# Nanobody substitutions against an ImmA/IrrE family metallo-endopeptidase

The starting design is a 116-residue nanobody (VHH) with no reliably predicted position on its target, an ImmA/IrrE family metallo-endopeptidase from Microbacteriaceae. Every structure and every gain, loss or tie described here comes from computation rather than measurement.

Target sequence: MSIHGSRLDDDLLGMFSPTESRIYFDLRLTPIERRSVIAHELGHAYYGHECDNRANERQANIYAARLLIEPEAYARAEVLSSNAHDIADELGVLEILVSTYREHCLHRVGDTTYTDSRMGAGQWLHRFETAPAHA

Starting nanobody: QVQLVESGGGLVQPRGSLRLSCAASGFILNIMYMSWYRQAPGKEREMVSTIYYSGSSTNYSDSVKGRFTISRDNAKNTVYLHMNSLKPEDTAVYYCNADTFRTRPWGQGTQVTVSS

Modelled complex:
């Protein structure tokens, strides 16, 4: 797998080429945007995606969020603030990845309930679940 | 994969106000930020304003600072451009644009005409 920077077409910011085993990213991206684009394309490579559809894009986004957001770092950042912007600043990632992480990478276990005593959020229960347990 | 639909354009008098809307649908989980551009006849398309996903980071071209405000409603996946103190030179087709993880889709545009 190789990663290659190039000036892509005006409407293309990143792509995965399965035949070349290569990820392309657009040189106009900022460093944080570049990380996000590369992580998304790594998701396509990891799952062996060959076409664009909603399910494949969702898998690639979830992969990127899991790759770039460490669960313990997320938990520590959320103790400081439940605001997604503040968490994103603390973690050095795009806010959309924090939102993706919250929606798709956190899971309830059993009958665990929301509390405010541990995480400061009150209405959110944050559970740590490592990869391959994600279904 | 992301579809953008602009609305709210029209004819307005100088010093008037107008609000443009851009509704996003499709793979909206891929959107990193959204922007407004405009293109007057015979001119190149120019950036007007940009808003990041959170809404807390915005950018404006010098020609619209202090007059235009970009905002978003995350519940509706819609970005707004509030245009005040409009001038004849603001006459253009206004386009909504999104930068996603993979592509930079555009809307079809909405005409704003400031009569003199």
């Amino acid at each position: 797998m190789s990663i290659h920077g190039s000036r892509l077409d005006d409407d293309l910011l990143g792509m995965f080429s399965p035949t070349e085993s290569r990820i392309y990213f657009d040189l106009r991206l900022t460093p944080i945007e570049r990380r996000s684009v590369i992580a998304h394309e790594l998701g396509h490579a990891y799952y062996g995606h060959e076409c664009d559809n909603r399910a494949n894009e969702r898998q690639a986004n979830i992969y990127a969020a899991r790759l770039l957001i460490e669960p313990e770092a997320y938990a520590r950042a959320e103790v400081l603030s439940s605001n997604a912007h503040d968490i994103a600043d603390e973690l050095g990632v795009l806010e959309i990845l924090v939102s993706t992480y919250r929606e798709h990478c956190l899971h309830r276990v059993g009958d665990t309930t929301y509390t405010d005593s541990r995480m400061g959020a009150g209405q959110w229960l944050h559970r740590f679940e490592t990869a391959p347990a994600h279904a | 994969q992301v579809q953008l639909v602009e609305s709210g354009g029209g004819l307005v008098q100088p010093r008037g106000s107008l609000r443009l809307s851009c509704a996003a649908s499709g793979f909206i989980l891929n959107i990193m930020y959204m922007s407004w551009y405009r293109q007057a006849p015979g001119k190149e398309r120019e950036m007007v304003s940009t808003i990041y996903y959170s809404g807390s980071s915005t950018n404006y071209s010098d020609s619209v600072k202090g007059r235009f405000t970009i905002s978003r409603d995350n519940a509706k996946n819609t970005v707004y451009l509030h245009m005040n103190s409009l001038k004849p030179e603001d006459t253009a087709v206004y386009y909504c644009n999104a930068d996603t993880f993979r592509t930079r889709p555009w809307g079809q545009g909405t005409q704003v005409t400031v009569s003199s």

Numbering runs sequentially along each chain, not by an antibody scheme. Residues belong to the nanobody unless labelled as the target's. Each trial changes the best design so far and is compared with it.

## Trial 1: L29->F

L29, in CDR1, has no dependable contacts because the pose is unsettled. Phenylalanine ranks worse and is dropped. The pose remains uncertain, so contacts cannot say why.

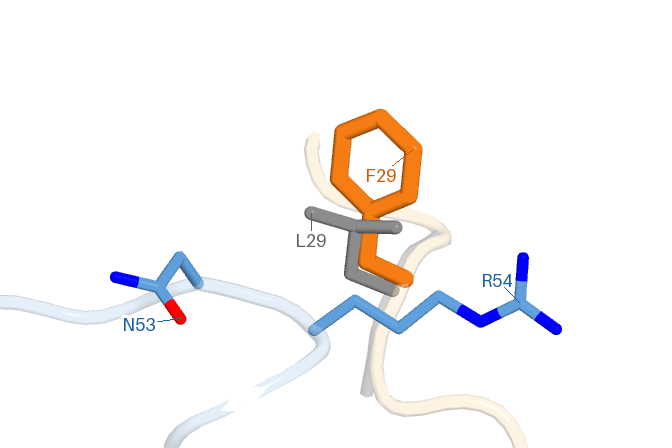
L29->F near target N53 and R54, with the old binder overlaid on the new pose, the old side chain gray, the new one orange and target residues blue. Throughout, dashed lines are the polar contacts of just the one model drawn; the text follows the consensus of the predictions, so the two can differ.

## Trial 2: L29->I

The same leucine becomes its isomer, isoleucine. The effect is predicted to be neutral, and L29 stays. Docking is still unresolved, though the tie may reflect their similar size and hydrophobicity.

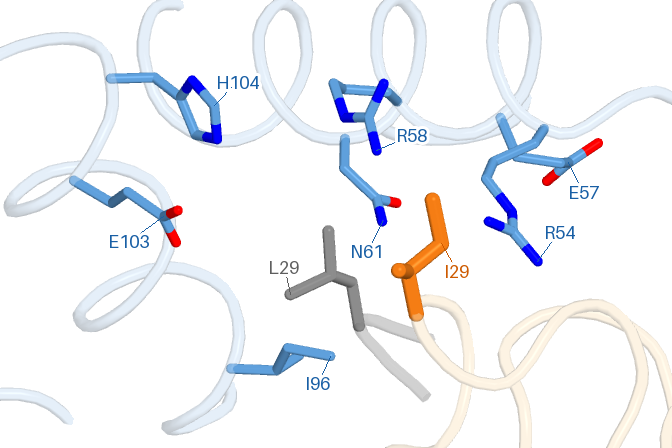
L29->I with target R54, E57, R58, N61 and I96 among the residues drawn.

## Trial 3: T100->F

T100, in CDR3, also has no established partner. Phenylalanine is inferior by the score and is discarded. With neither version clearly docked, the cause is unknown.

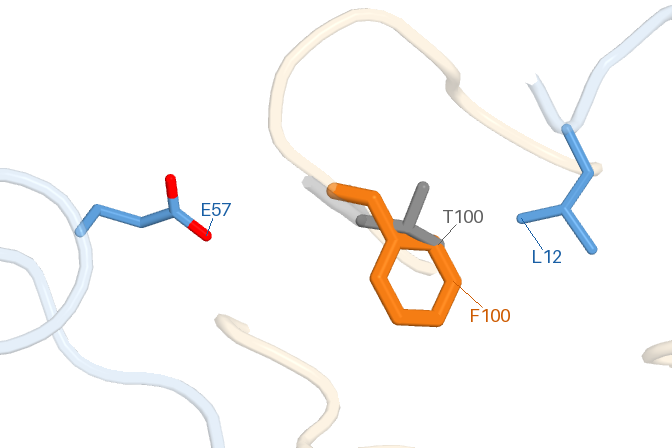
T100->F near target L12 and E57, with the old binder overlaid on the new pose.

## Trial 4: M32->N

M32 is another CDR1 residue without assignable contacts. With asparagine the design ranks far better, and the substitution is carried forward.

A defined pose now appears. N32 hydrogen-bonds to the backbone of target E95 and I96 and rests against the latter. Its short amide probably anchors the loop through bonds that methionine's side chain cannot supply.

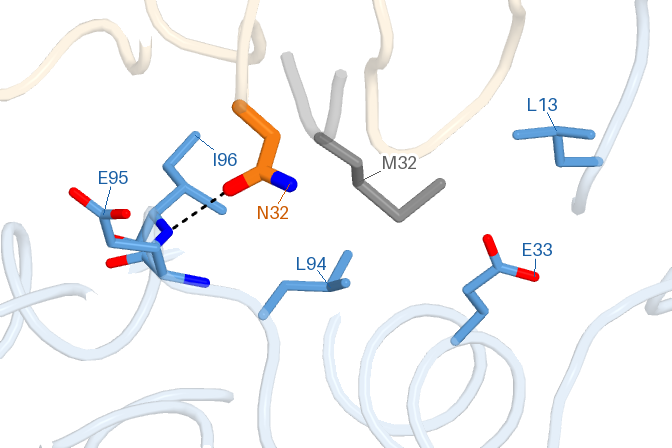
M32->N with target L13, E33, L94, E95 and I96.

## Trial 5: D99->L

D99, in CDR3, lies close to another negative charge, target E33. Leucine is predicted to be deleterious, so D99 remains.

L99 contacts target E33 and L94, and R102 gains a salt bridge to target E57, but L29 loses target E57 and R58. Removing the apparent repulsion may cost more in loop positioning than it returns.

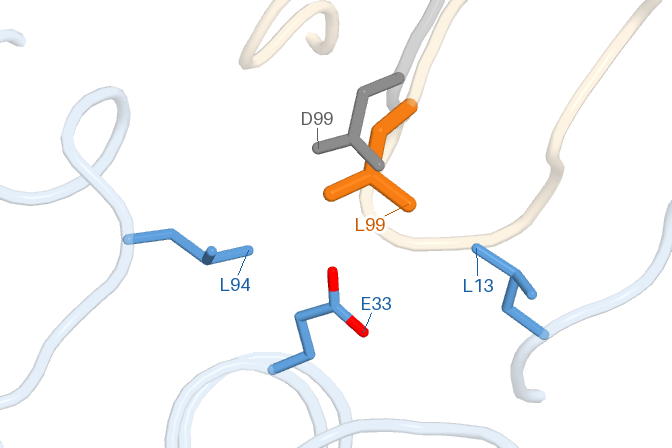
D99->L with target L13, E33 and L94.

## Trial 6: I31->F

I31, in CDR1, only grazes target I96. Phenylalanine ranks far worse and is not kept.

The ring makes equally little contact. Despite gains by Y53, S54 and R102, N30 loses its hydrogen bonds to target E57 and N61, and S56 loses one to target N83. The extra bulk probably displaces these polar contacts.

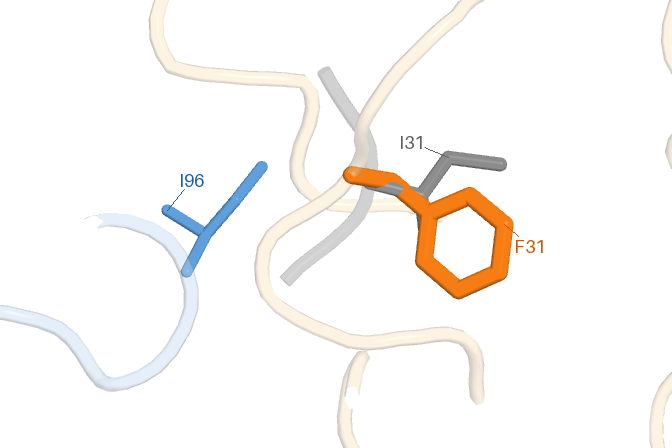
I31->F beside target I96.

## Trial 7: S54->P

S54, in CDR2, hydrogen-bonds to target E95. The proline variant is far inferior by the score, and serine stays.

The nanobody no longer docks reliably. Proline removes both the hydroxyl and the backbone NH while restricting the loop, any of which could be responsible.

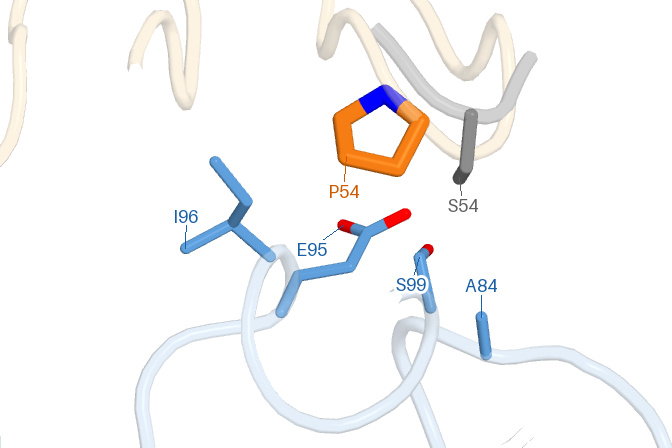
S54->P with target A84, E95, I96 and S99.

## Trial 8: R104->K

R104, in CDR3, forms a salt bridge with target E33, lies against target L13 and makes a backbone hydrogen bond with target D11. Lysine ranks far worse, leaving arginine in place.

K104 keeps the latter two contacts but loses the salt bridge, and L29 parts from target R58. Positive charge alone seems insufficient: arginine's reach and broad guanidinium group likely matter.

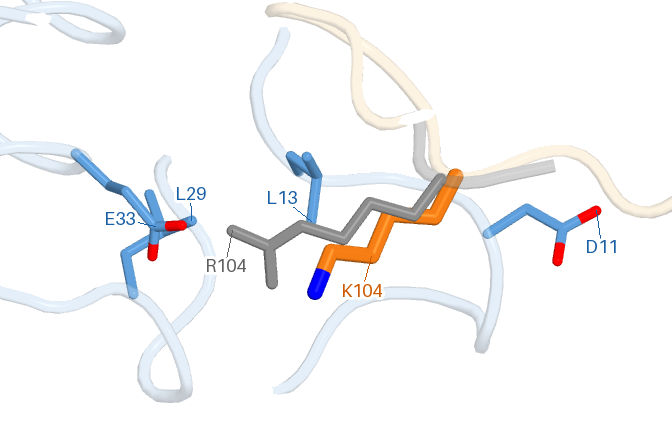
R104->K with target D11, L13, L29 and E33.

## Trial 9: N32->T

N32 bonds to the main chain of target E95 and I96. Threonine is predicted to be strongly deleterious and is rejected.

The pose becomes uncertain again, as it is with methionine. Threonine is polar but shorter and branched, suggesting that this site needs the amide's particular geometry.

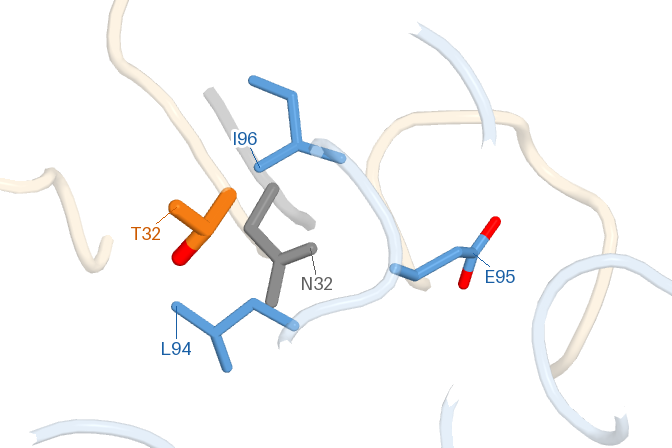
N32->T with target L94, E95 and I96.

## Trial 10: S57->Y

S57, in CDR2, sits against target H85. Tyrosine is superior by the score and joins the best design so far.

Y57 has the same partner. An aromatic ring plausibly covers more of the histidine than a small serine can.

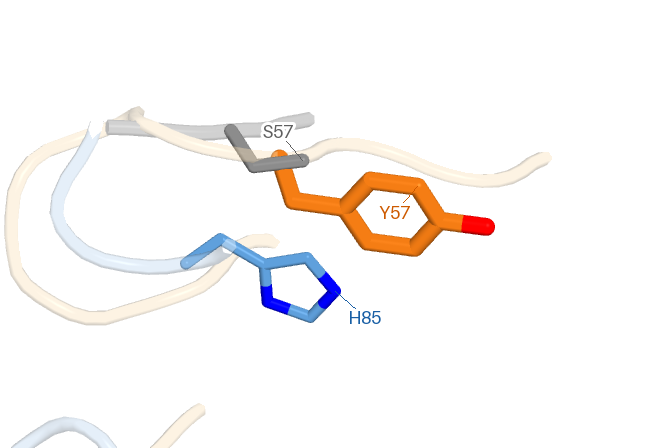
S57->Y beside target H85.

## Trial 11: N30->S

N30, in CDR1, hydrogen-bonds to target E57 and N61. With serine the design ranks far worse, so N30 is retained.

S30 makes neither bond and touches target I96 instead. N32 also loses its bond to the target E95 backbone, and new contacts from F101 and R102 do not compensate. Serine is probably too short to span both partners.

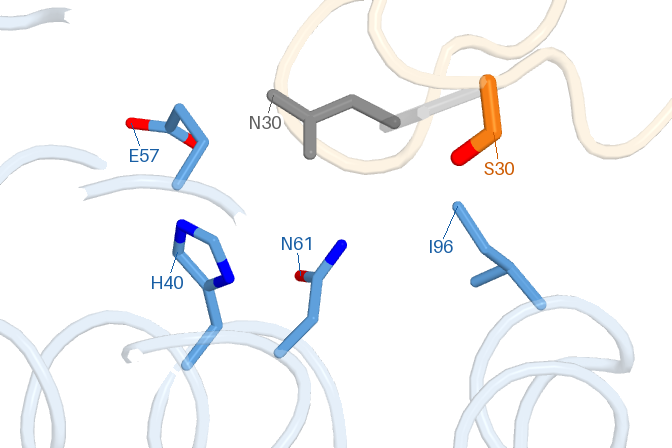
N30->S with target H40, E57, N61 and I96.

## Trial 12: N30->H

Histidine now replaces the asparagine that bridges target E57 and N61. It is predicted to be strongly deleterious and is set aside.

H30 bonds only to target N61. CDR3 gains contacts, but N32 again loses the target E95 backbone. Together, the two variants suggest that N30's double bond partnership also helps position N32.

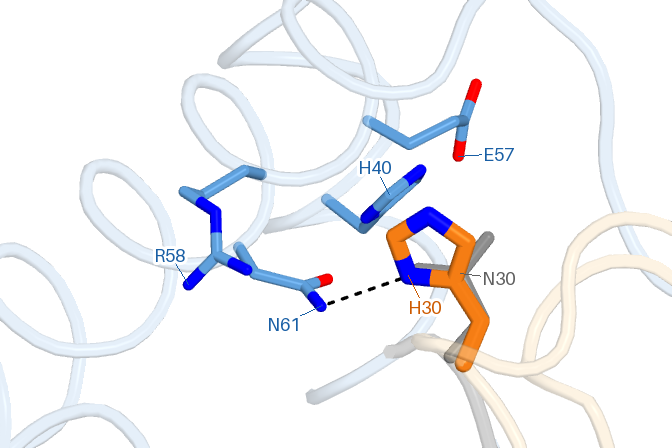
N30->H with target H40, E57, R58 and N61.

## Trial 13: F101->L

F101, in CDR3, fills a largely hydrophobic patch formed by target S36, V37, H40, L94, I96 and L97. Leucine is predicted to be beneficial and is carried forward.

L101 gives up target V37 and L94 but keeps the rest. R102 gains contact with target H40 and a salt bridge to target E57, while R104 makes its backbone bond to target D11. The smaller side chain may let CDR3 settle more comfortably. However, these gains also appear in rejected variants, so they are not a full explanation.

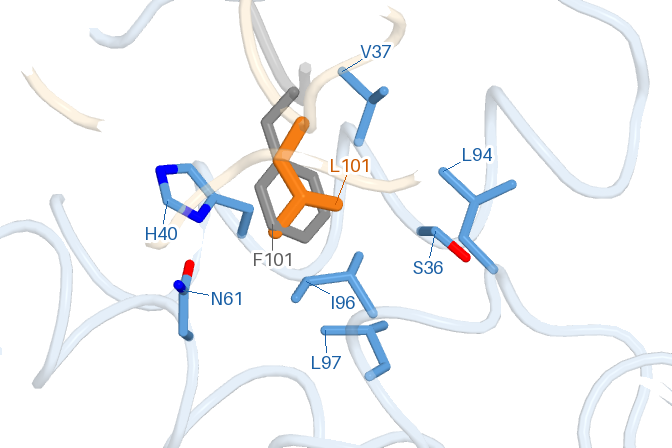
F101->L with target S36, V37, H40, N61, L94, I96 and L97.

## Trial 14: I28->Q

I28, in CDR1, just brushes target R54. Glutamine ranks far worse, and I28 stays.

Q28 is similarly peripheral, but the pose shifts. F27 loses target N53 and R54, and L29 loses target E57, while N30 and I31 pick up other contacts. Isoleucine may therefore support the loop's shape more than it grips the target.

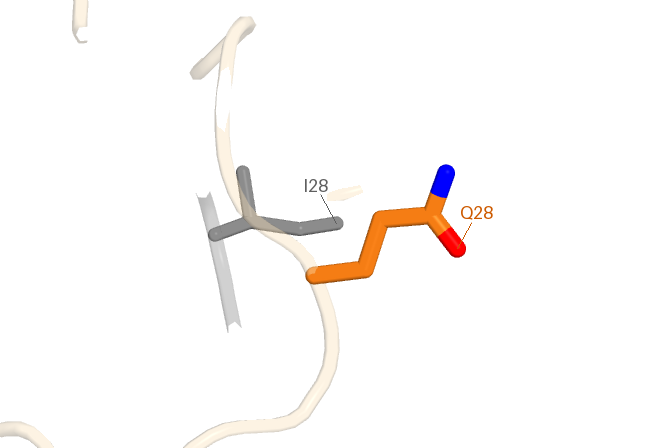
I28->Q, with the old binder overlaid on the new pose and no target residue close enough to draw.

## Trial 15: G26->D

G26, in CDR1, hydrogen-bonds through its backbone to target R54. Aspartate is far inferior by the score and is dropped.

The backbone bond survives, no salt bridge forms with that arginine, and T103 gains contact with target D11. These contacts do not explain the loss; the loop may need glycine's conformational freedom.

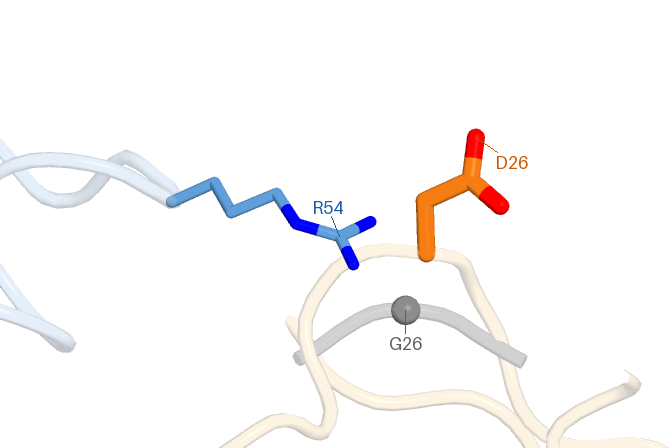
G26->D beside target R54.

## Trial 16: F27->M

F27, in CDR1, lies across target D52, N53, R54 and E57. Methionine ranks about the same, so F27 is kept.

M27 touches the same residues, suggesting that nonpolar bulk matters more here than aromaticity.

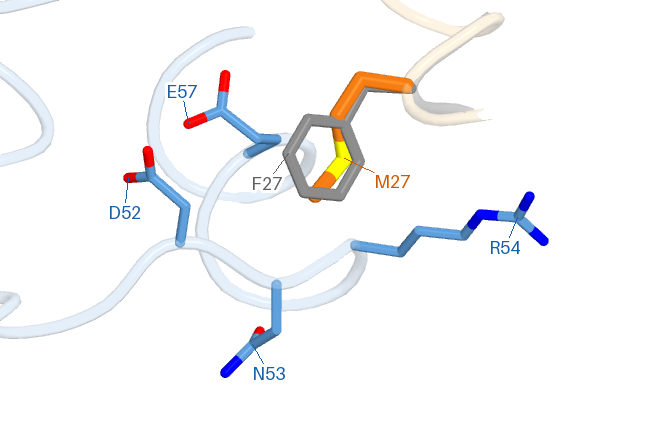
F27->M with target D52, N53, R54 and E57.

## Trial 17: Y57->I

Y57 rests on target H85. Isoleucine ranks far worse, and tyrosine remains.

I57 makes no stable target contact, and neighbouring S56 loses target N83, H85 and E95. Since even serine maintains contact at position 57, isoleucine's branched shape may be unsettling CDR2.

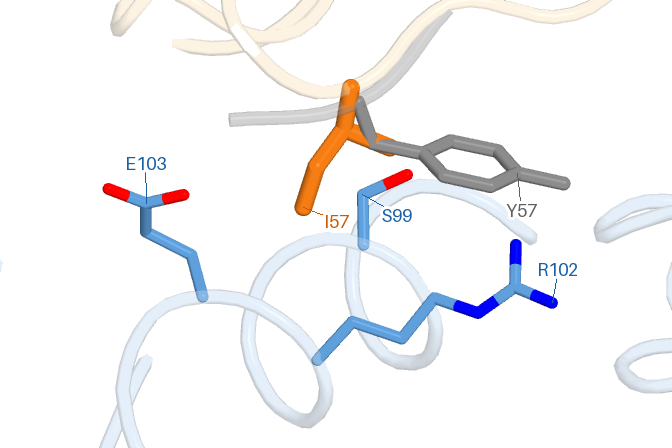
Y57->I near target S99, R102 and E103, with the old binder overlaid on the new pose.

## The resulting design and what the target favors

The best design overall comes from trial 13 and carries M32->N, S57->Y and F101->L. It ranks far better than the start and has a confidently predicted interface.

Final nanobody: QVQLVESGGGLVQPRGSLRLSCAASGFILNINYMSWYRQAPGKEREMVSTIYYSGSYTNYSDSVKGRFTISRDNAKNTVYLHMNSLKPEDTAVYYCNADTLRTRPWGQGTQVTVSS

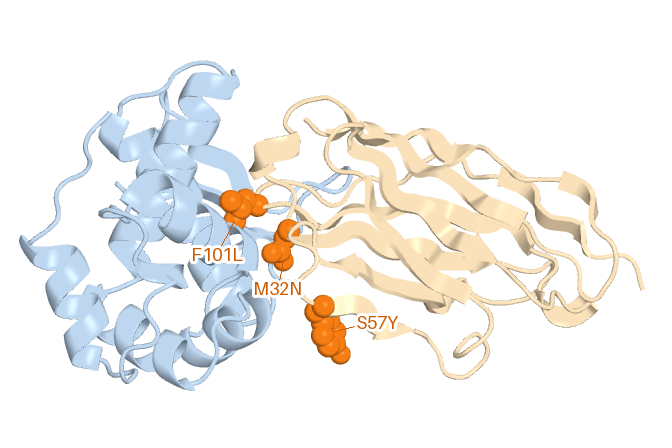
The final complex, with the target pale blue, the binder pale orange and side chains that differ from the start shown as orange spheres.

In CDR1, the predictions favor two asparagines: N32 for the backbone of target E95 and I96, and N30 for target E57 and N61. Position 27 accepts phenylalanine or methionine, while G26, I28 and I31 are best preserved despite their sparse contacts.

In CDR2, they favor small hydrogen-bonding residues, S54 and S56, around target E95, with tyrosine at 57 against target H85. In CDR3, leucine at 101 suits the patch around target I96 and L97, and arginine at 104 reaches target E33. R102, never substituted, forms modelled salt bridges with target E41, D52 and E57.

The predictions argue against phenylalanine at 31, proline at 54, isoleucine at 57, lysine at 104 and leucine in place of D99. A swap that looks conservative, or seems to repair a charge mismatch, is disfavored here when the surrounding contacts give way.